# Substitutions in a nanobody against a YafQ family toxin

The target is a bacterial YafQ family toxin from a type II toxin-antitoxin system.

Target sequence: MMKIRFKKSFWKYYAKLTSKQRKAVDRAIVIFRKDPFSPKLRNHSLRGKLSDERSIVAGYDLRIIFREEGGYCLVIMITVGTHDEVYK

Starting nanobody, numbered sequentially along the chain: QVQLQESGGGLVQPGGSLRLSCAASGSTSLIPKFGWYRQAPGKQREQVATIILYVLATYADSVKGRFTISRDNAKNTVYLQMNSLKPEDTAVYYCNAATYGGGEIEPASWGQGTQVTVSS

A model of the two together, with the target as the first chain:
Amino acid sequence: MMKIRFKKSFWKYYAKLTSKQRKAVDRAIVIFRKDPFSPKLRNHSLRGKLSDERSIVAGYDLRIIFREEGGYCLVIMITVGTHDEVYK
Amino acid sequence: QVQLQESGGGLVQPGGSLRLSCAASGSTSLIPKFGWYRQAPGKQREQVATIILYVLATYADSVKGRFTISRDNAKNTVYLQMNSLKPEDTAVYYCNAATYGGGEIEPASWGQGTQVTVSS
Repeated sequence: MMKIRFKKSFWKYYAKLTSKQRKAVDRAIVIFRKDPFSPKLRNHSLRGKLSDERSIVAGYDLRIIFREEGGYCLVIMITVGTHDEVYK
Repeated sequence: QVQLQESGGGLVQPGGSLRLSCAASGSTSLIPKFGWYRQAPGKQREQVATIILYVLATYADSVKGRFTISRDNAKNTVYLQMNSLKPEDTAVYYCNAATYGGGEIEPASWGQGTQVTVSS
């Protein structure tokens, strides 16, 4: 079973989301736990700034940044925000 | 500070079911985590179930397959569905909540508890 942990930075930005945005993020995490490579999530690696970070879609213009270890045995949710916020 | 109110306890026969509720009020802070704990007379308080967001649930081994934790999307309310109850489940059941505010996860707030008695 995949273990999911959350950094303080995730909660910082999650708390700033609207109720609708939080529901979309929560739904994305449900999908992710069942299948992290679901086409709906568009899971892909990030390049440039941080070598081990990955991104999934979490609603309109929302992204979750995470990293994984051991083939998704452990997932650390790092932050969440709009496309512009997370790719700065 | 969040305020927690448990309800749904009572007396039930072995094999019966109860549904506990815990309503959170008094804060606009995010509530990332709820938990259910229990304390039988003369014993230490033990974790029964926890839920992060509304999808990441964990359970004590003694209740797996019998108890289900859930929370309401629109309400700051957590539930514990207790099936196939045993005399060993007799305890005061407490909920707690961890809130996020001011850049930190706050220390857990606790409810006052609700008695569950499973009597043969």

All structures and binding outcomes here are predictions from modeling, not measurements.

## The loops around target W11

Y100F, G103L and I105L, when placed in CDR3 of the starting nanobody, our first incumbent, unfavorably shift predicted binding. Originally, binder Y100 rests against target W11, K12 and A15, binder I105 meets W11 too, and G103 grazes target K8. The variant has no reliable pose, so its contacts are unknown and the incumbent stays.

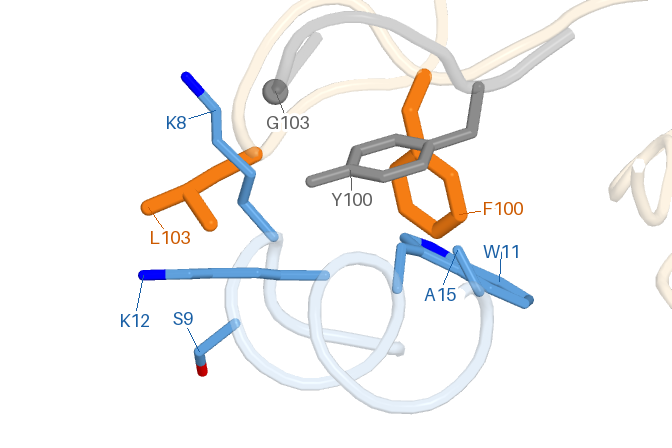
Y100F and G103L overlaid on the earlier pose near target K8, W11, K12 and A15, with old side chains gray, new ones orange and target residues blue. Throughout, dashed lines are the polar contacts of just the one model drawn; the discussion ignores those that don't recur across predictions.

Carrying L30F, L53F and Y100L, the binder is impaired in predicted binding relative to the incumbent. Binder L30 in CDR1 normally lies against target Y14 and A15, and L53 in CDR2 against target F6, W11 and Y14. The replacements are all hydrophobic, yet no convincing pose emerges, suggesting that shape matters as well.

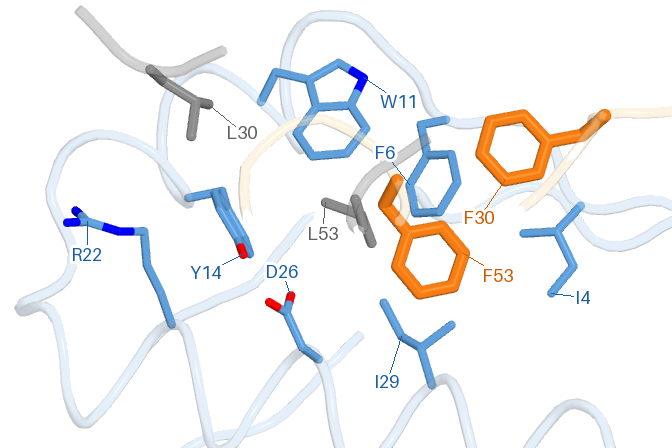
L53F and L30F near target F6, W11, Y14 and R22.

In comparison to the incumbent, the binder carrying L30I, V55E and Y100W shows a loss of predicted affinity. Its placement is uncertain. Putting glutamate where CDR2's V55 touches hydrophobic target V30 could be costly, as could the larger ring at binder position 100.

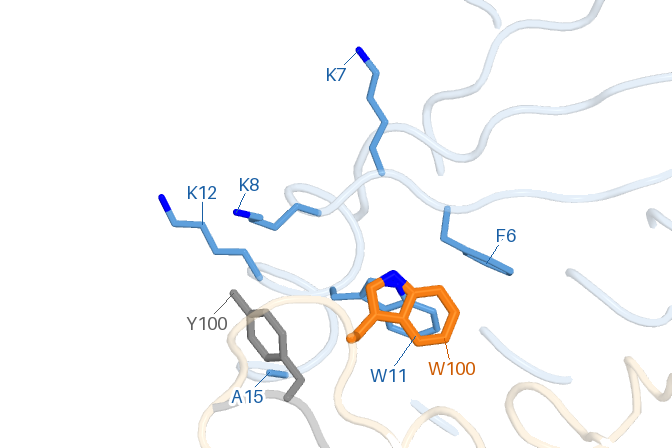
Y100W overlaid on the earlier pose near target W11, K12 and A15.

Once P32L, Y100F and G103W are made, the modeled interaction is undermined. Binder P32 in CDR1 ordinarily sits against target W11. This design adds bulk there and near target K8 while removing binder Y100's hydroxyl, and without a dependable pose I can't separate those effects.

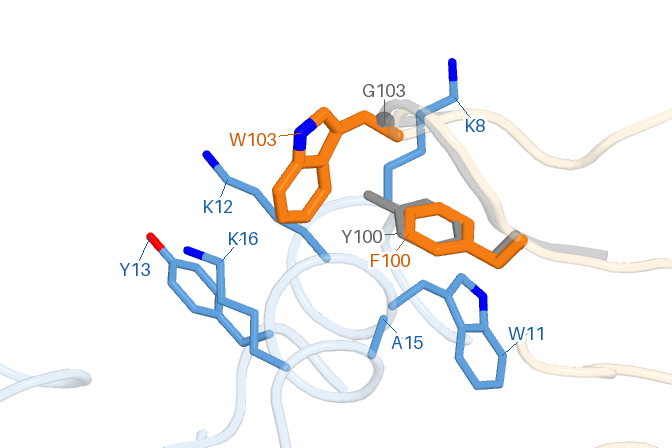
Y100F and G103W near target K8, W11, K12 and A15.

If you make I52V, L56M and I105F, predicted binding goes down. In the incumbent's CDR2, I52 covers target F6 and W11, while L56 reaches target strand residues I4 and F6. Even these mild substitutions leave the pose unresolved, perhaps because the original branched side chains fit closely.

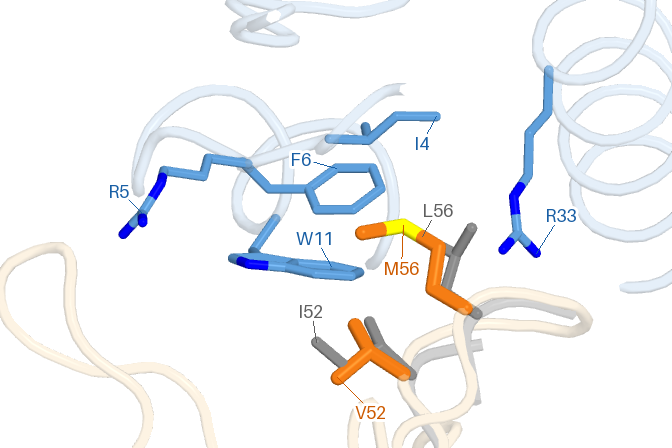
L56M and I52V overlaid on the earlier pose near target I4, F6 and W11.

## CDR2, its neighbors and the target's D26 to R33 stretch

The combination of V55A, T58D and E106L helps predicted binding. Binder A55 only brushes target V30, but D58 forms a salt bridge with target R33, where threonine had no lasting contact. Backbone hydrogen bonds also appear from binder Y54 to target D26 and from binder A57 to R33. Position 106 in CDR3 makes no stable contact either way. The smaller alanine may let CDR2 settle against the helix, though no substitution is isolated. This becomes the incumbent.

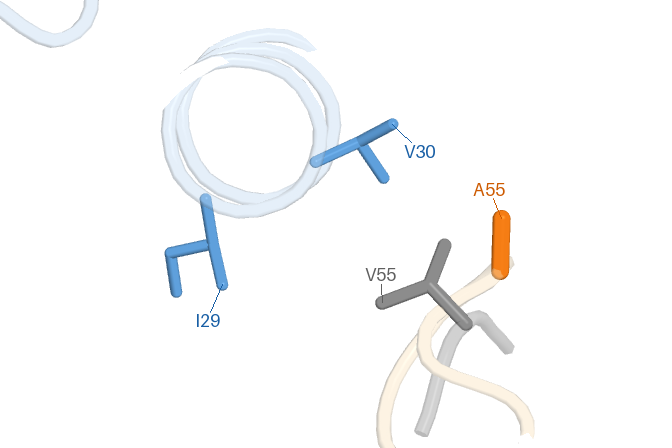
V55A beside target I29 and V30.

L53A, G101S and I105Y, when placed in the incumbent, shift predicted binding very unfavorably. Binder L53 now spans target F6, W11, Y14 and D26, so alanine plausibly leaves a gap. G101 in CDR3 has no regular partner, and the variant offers no trustworthy pose to inspect.

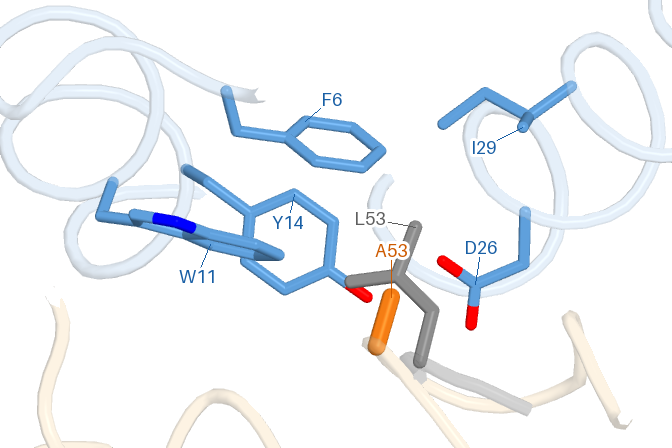
L53A near target F6, W11, Y14 and D26.

Carrying P32L, L53F and I105Y, the binder is essentially unchanged in predicted binding. Binder L32 adds target Y14 to its W11 contact, F53 extends to target I29, and Y105 stays on W11. Binder L30 also reaches target R22, but Y54 loses its hydrogen bond to target D26. The extra packing may just offset that loss. The incumbent stays.

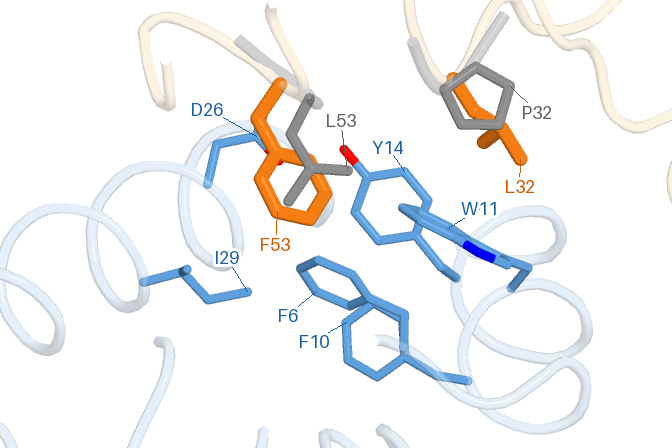
L53F and P32L near target F6, W11, Y14, D26 and I29.

Compared with the incumbent, the binder carrying P32R, L53V and D58A shows a large loss of predicted affinity. No clear pose survives. The design puts a charge beside target W11, shortens binder L53 and removes the carboxylate paired with target R33, and any of these could contribute.

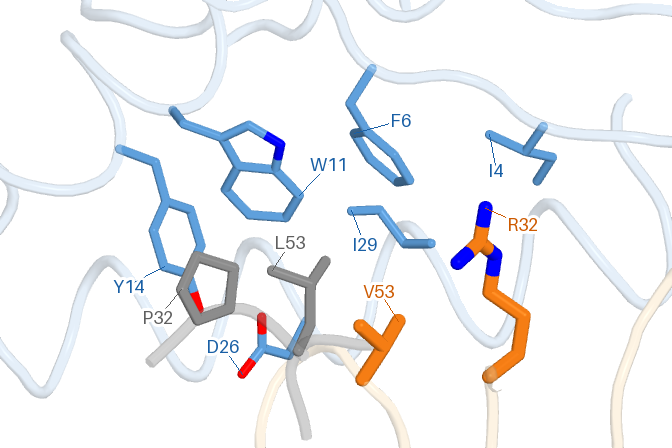
L53V and P32R near target F6, W11, Y14 and D26.

Once Y54P, G103S and E104Q are made, the predicted interaction is weakened. Proline cannot donate a backbone hydrogen bond, which may matter where binder Y54 meets target D26. Glutamine also removes the charge behind binder E104's salt bridge to target K8. With the pose uncertain, neither explanation is established.

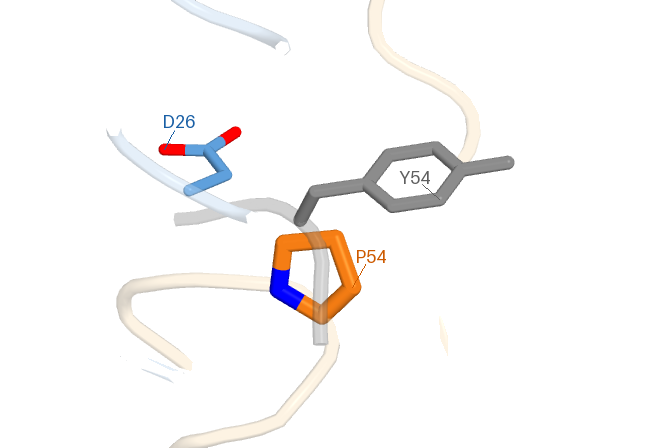
Y54P beside target D26.

If you make L30F, L53Y and I105L, predicted binding drops sharply. All three alter binder residues packed around target W11 and Y14, and the model finds no firm placement. Since binder position 53 can accommodate phenylalanine, a ring there is not a sufficient explanation.

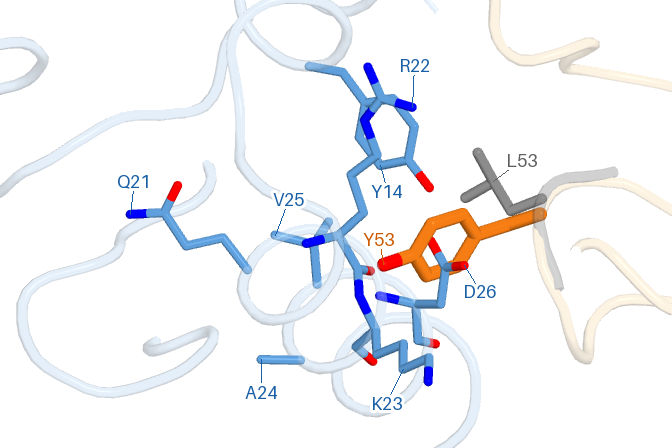
L53Y overlaid on the earlier pose near target Y14, R22 and D26.

The combination of L30E, A57P and Y100F badly hurts predicted binding. Glutamate replaces the binder's hydrophobic contact with target Y14 and A15, and proline may distort the backbone that bonds to target R33. The complex is too uncertain to tell whether either is responsible.

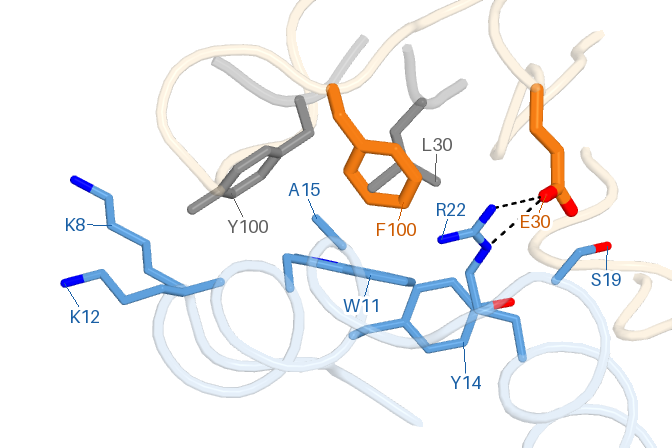
Y100F and L30E near target W11, K12, Y14, A15 and R22.

L53Y, A57K and G103Y, when introduced into the incumbent, shift predicted binding steeply downward. No credible pose remains. Lysine brings positive charge to a binder position that bonds to target R33, so repulsion is possible, as is crowding from the tyrosines.

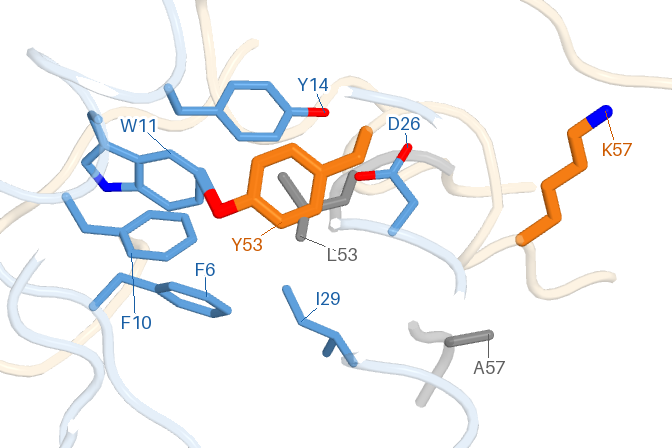
L53Y and A57K, with target F6, W11, Y14 and D26.

Carrying L53I, A55G and L56F, the binder is severely impaired in predicted binding. In the incumbent, L56 nestles against target F6, I29 and R33. A rigid ring there and a more flexible glycine next door might unsettle CDR2, but there is no reliable pose to confirm it.

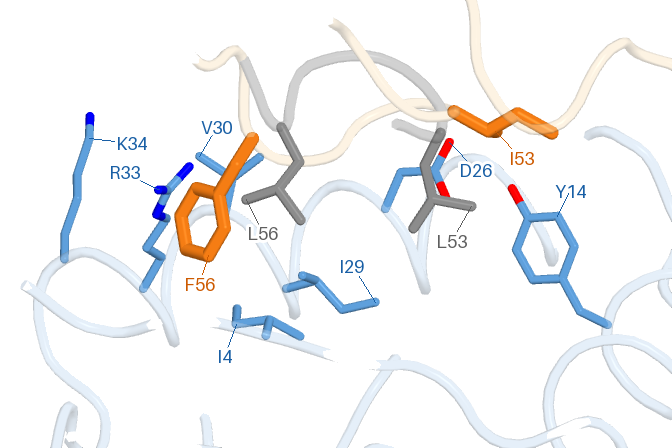
L53I and L56F overlaid on the earlier pose near target Y14, D26, I29 and R33.

In comparison to the incumbent, the binder carrying Y54N, A57I and E104G shows a large gain in predicted affinity. Binder N54 keeps the packing and backbone hydrogen bond with target D26, and I57 keeps the backbone bond with target R33. Binder A55 now packs against target D26 and I29, while L53 lets go of target F6 and D26. G104 gives up the salt bridge to target K8, so that pairing appears dispensable. CDR2 may be seated better, but the contacts don't fully explain a gain this large. All three substitutions carry forward in the new incumbent.

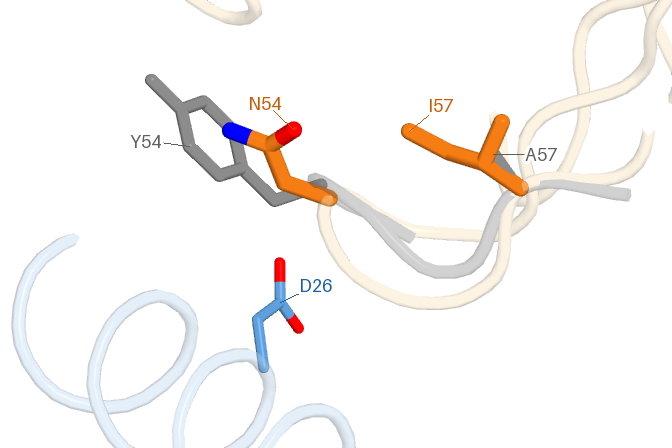
Y54N and A57I, with target D26.

Once N54T, A55K and I57E are made, the modeled interaction is badly undermined. Binder A55 sits close against target D26 and I29, where lysine may not fit. Although the new charges look complementary to target D26 and R33, no well-defined complex results.

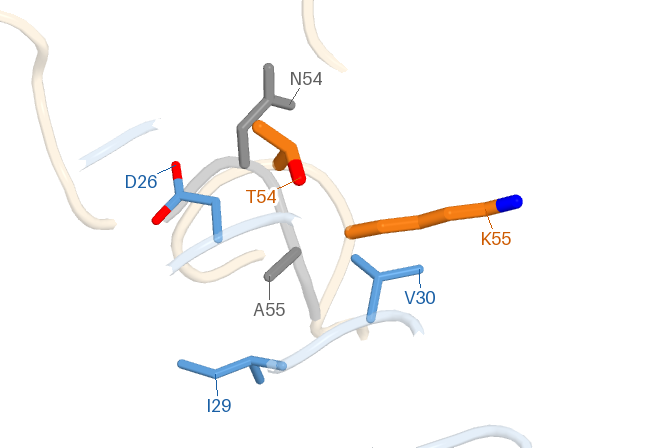
A55K and N54T near target D26, I29 and V30.

## The rim and the aromatic patch

If you make S29G, A98R and L106S, predicted binding stays about where it is. Binder position 29 in CDR1 loses its backbone hydrogen bond to target R22, while CDR3 positions 98 and 106 have no persistent contacts before or after. That bond seems to contribute little, and the incumbent is retained.

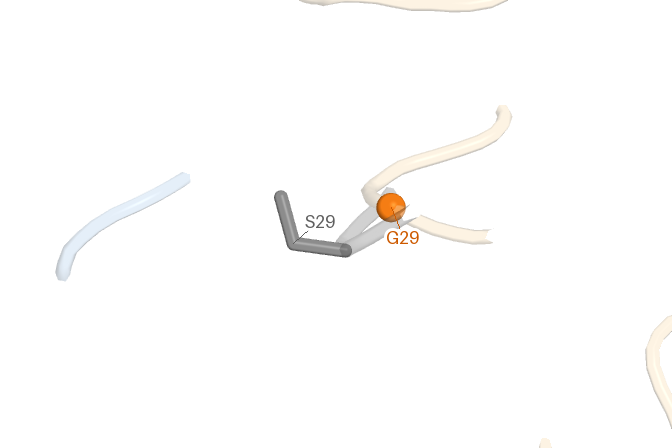
S29G, with no target residue close enough to draw.

The combination of L53A, G102N and I105Y hurts predicted binding. Binder A53 keeps target W11 but loses Y14, and Y105 leaves W11 and merely skims target F6. Binder Y100 also loses target K12 and A15, while position 102 in CDR3 stays out of contact. Thinner coverage of this helix is a likely cause.

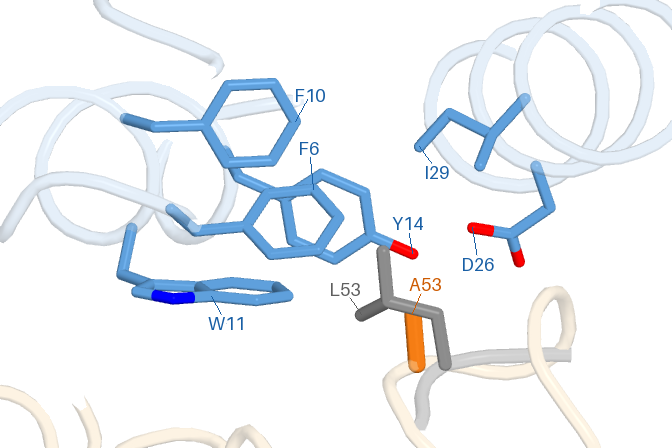
L53A near target F6, W11 and Y14.

L53H, L56Q and Y100M, when placed in the incumbent, shift predicted binding very unfavorably. The first two put polar groups where leucines cover target W11, Y14, I4, F6 and I29, and the third removes the ring lying across target W11, K12 and A15. The pose becomes unreliable, consistent with lost hydrophobic packing.

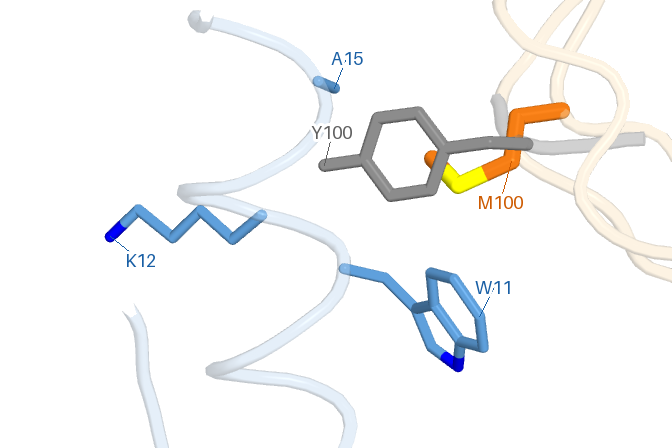
Y100M overlaid on the earlier pose near target W11, K12 and A15.

## What the target wants

The best design carries Y54N, V55A, A57I, T58D, E104G and E106L. It is predicted to bind far better than the start, with a confidently modeled interface.

Its sequence: QVQLQESGGGLVQPGGSLRLSCAASGSTSLIPKFGWYRQAPGKQREQVATIILNALIDYADSVKGRFTISRDNAKNTVYLQMNSLKPEDTAVYYCNAATYGGGGILPASWGQGTQVTVSS

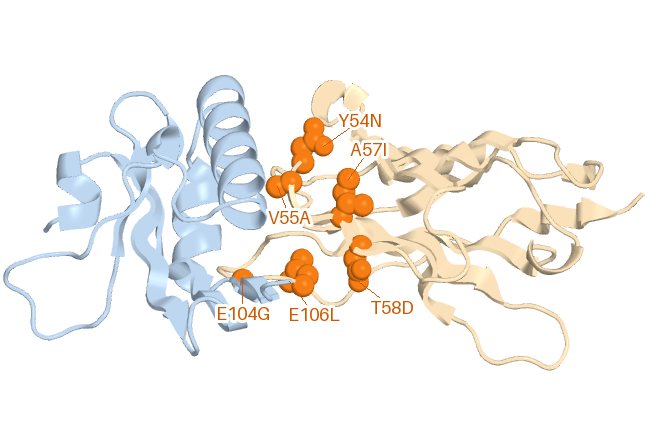
The whole final complex, with the target pale blue, the binder pale orange and side chains that differ from the start as orange spheres.

The predictions favor hydrophobic coverage centered on target W11, supplied by binder P32, I52, L53, Y100 and I105. Binder L30 covers target Y14 and A15, and L56 reaches target I4, F6, I29 and R33. Keep L30, L56 and Y100: every design replacing one of them fares worse, though always alongside other substitutions. Binder positions 32, 53 and 105 accept larger side chains in one combination, without a predicted gain.

Along the target's D26 to R33 stretch, the models favor a small side chain at binder position 55, flanked by N54 and I57 making backbone hydrogen bonds. Binder D58 arrives with a salt bridge to target R33, but that is not among the best design's steady contacts. The bonds to target K8 and R22 look optional.

The predictions argue against proline at binder positions 54 and 57, charges at 55 and 57, shrinking L53, and polar groups on the hydrophobic patch. Because the substitutions come in groups, treat these as tendencies.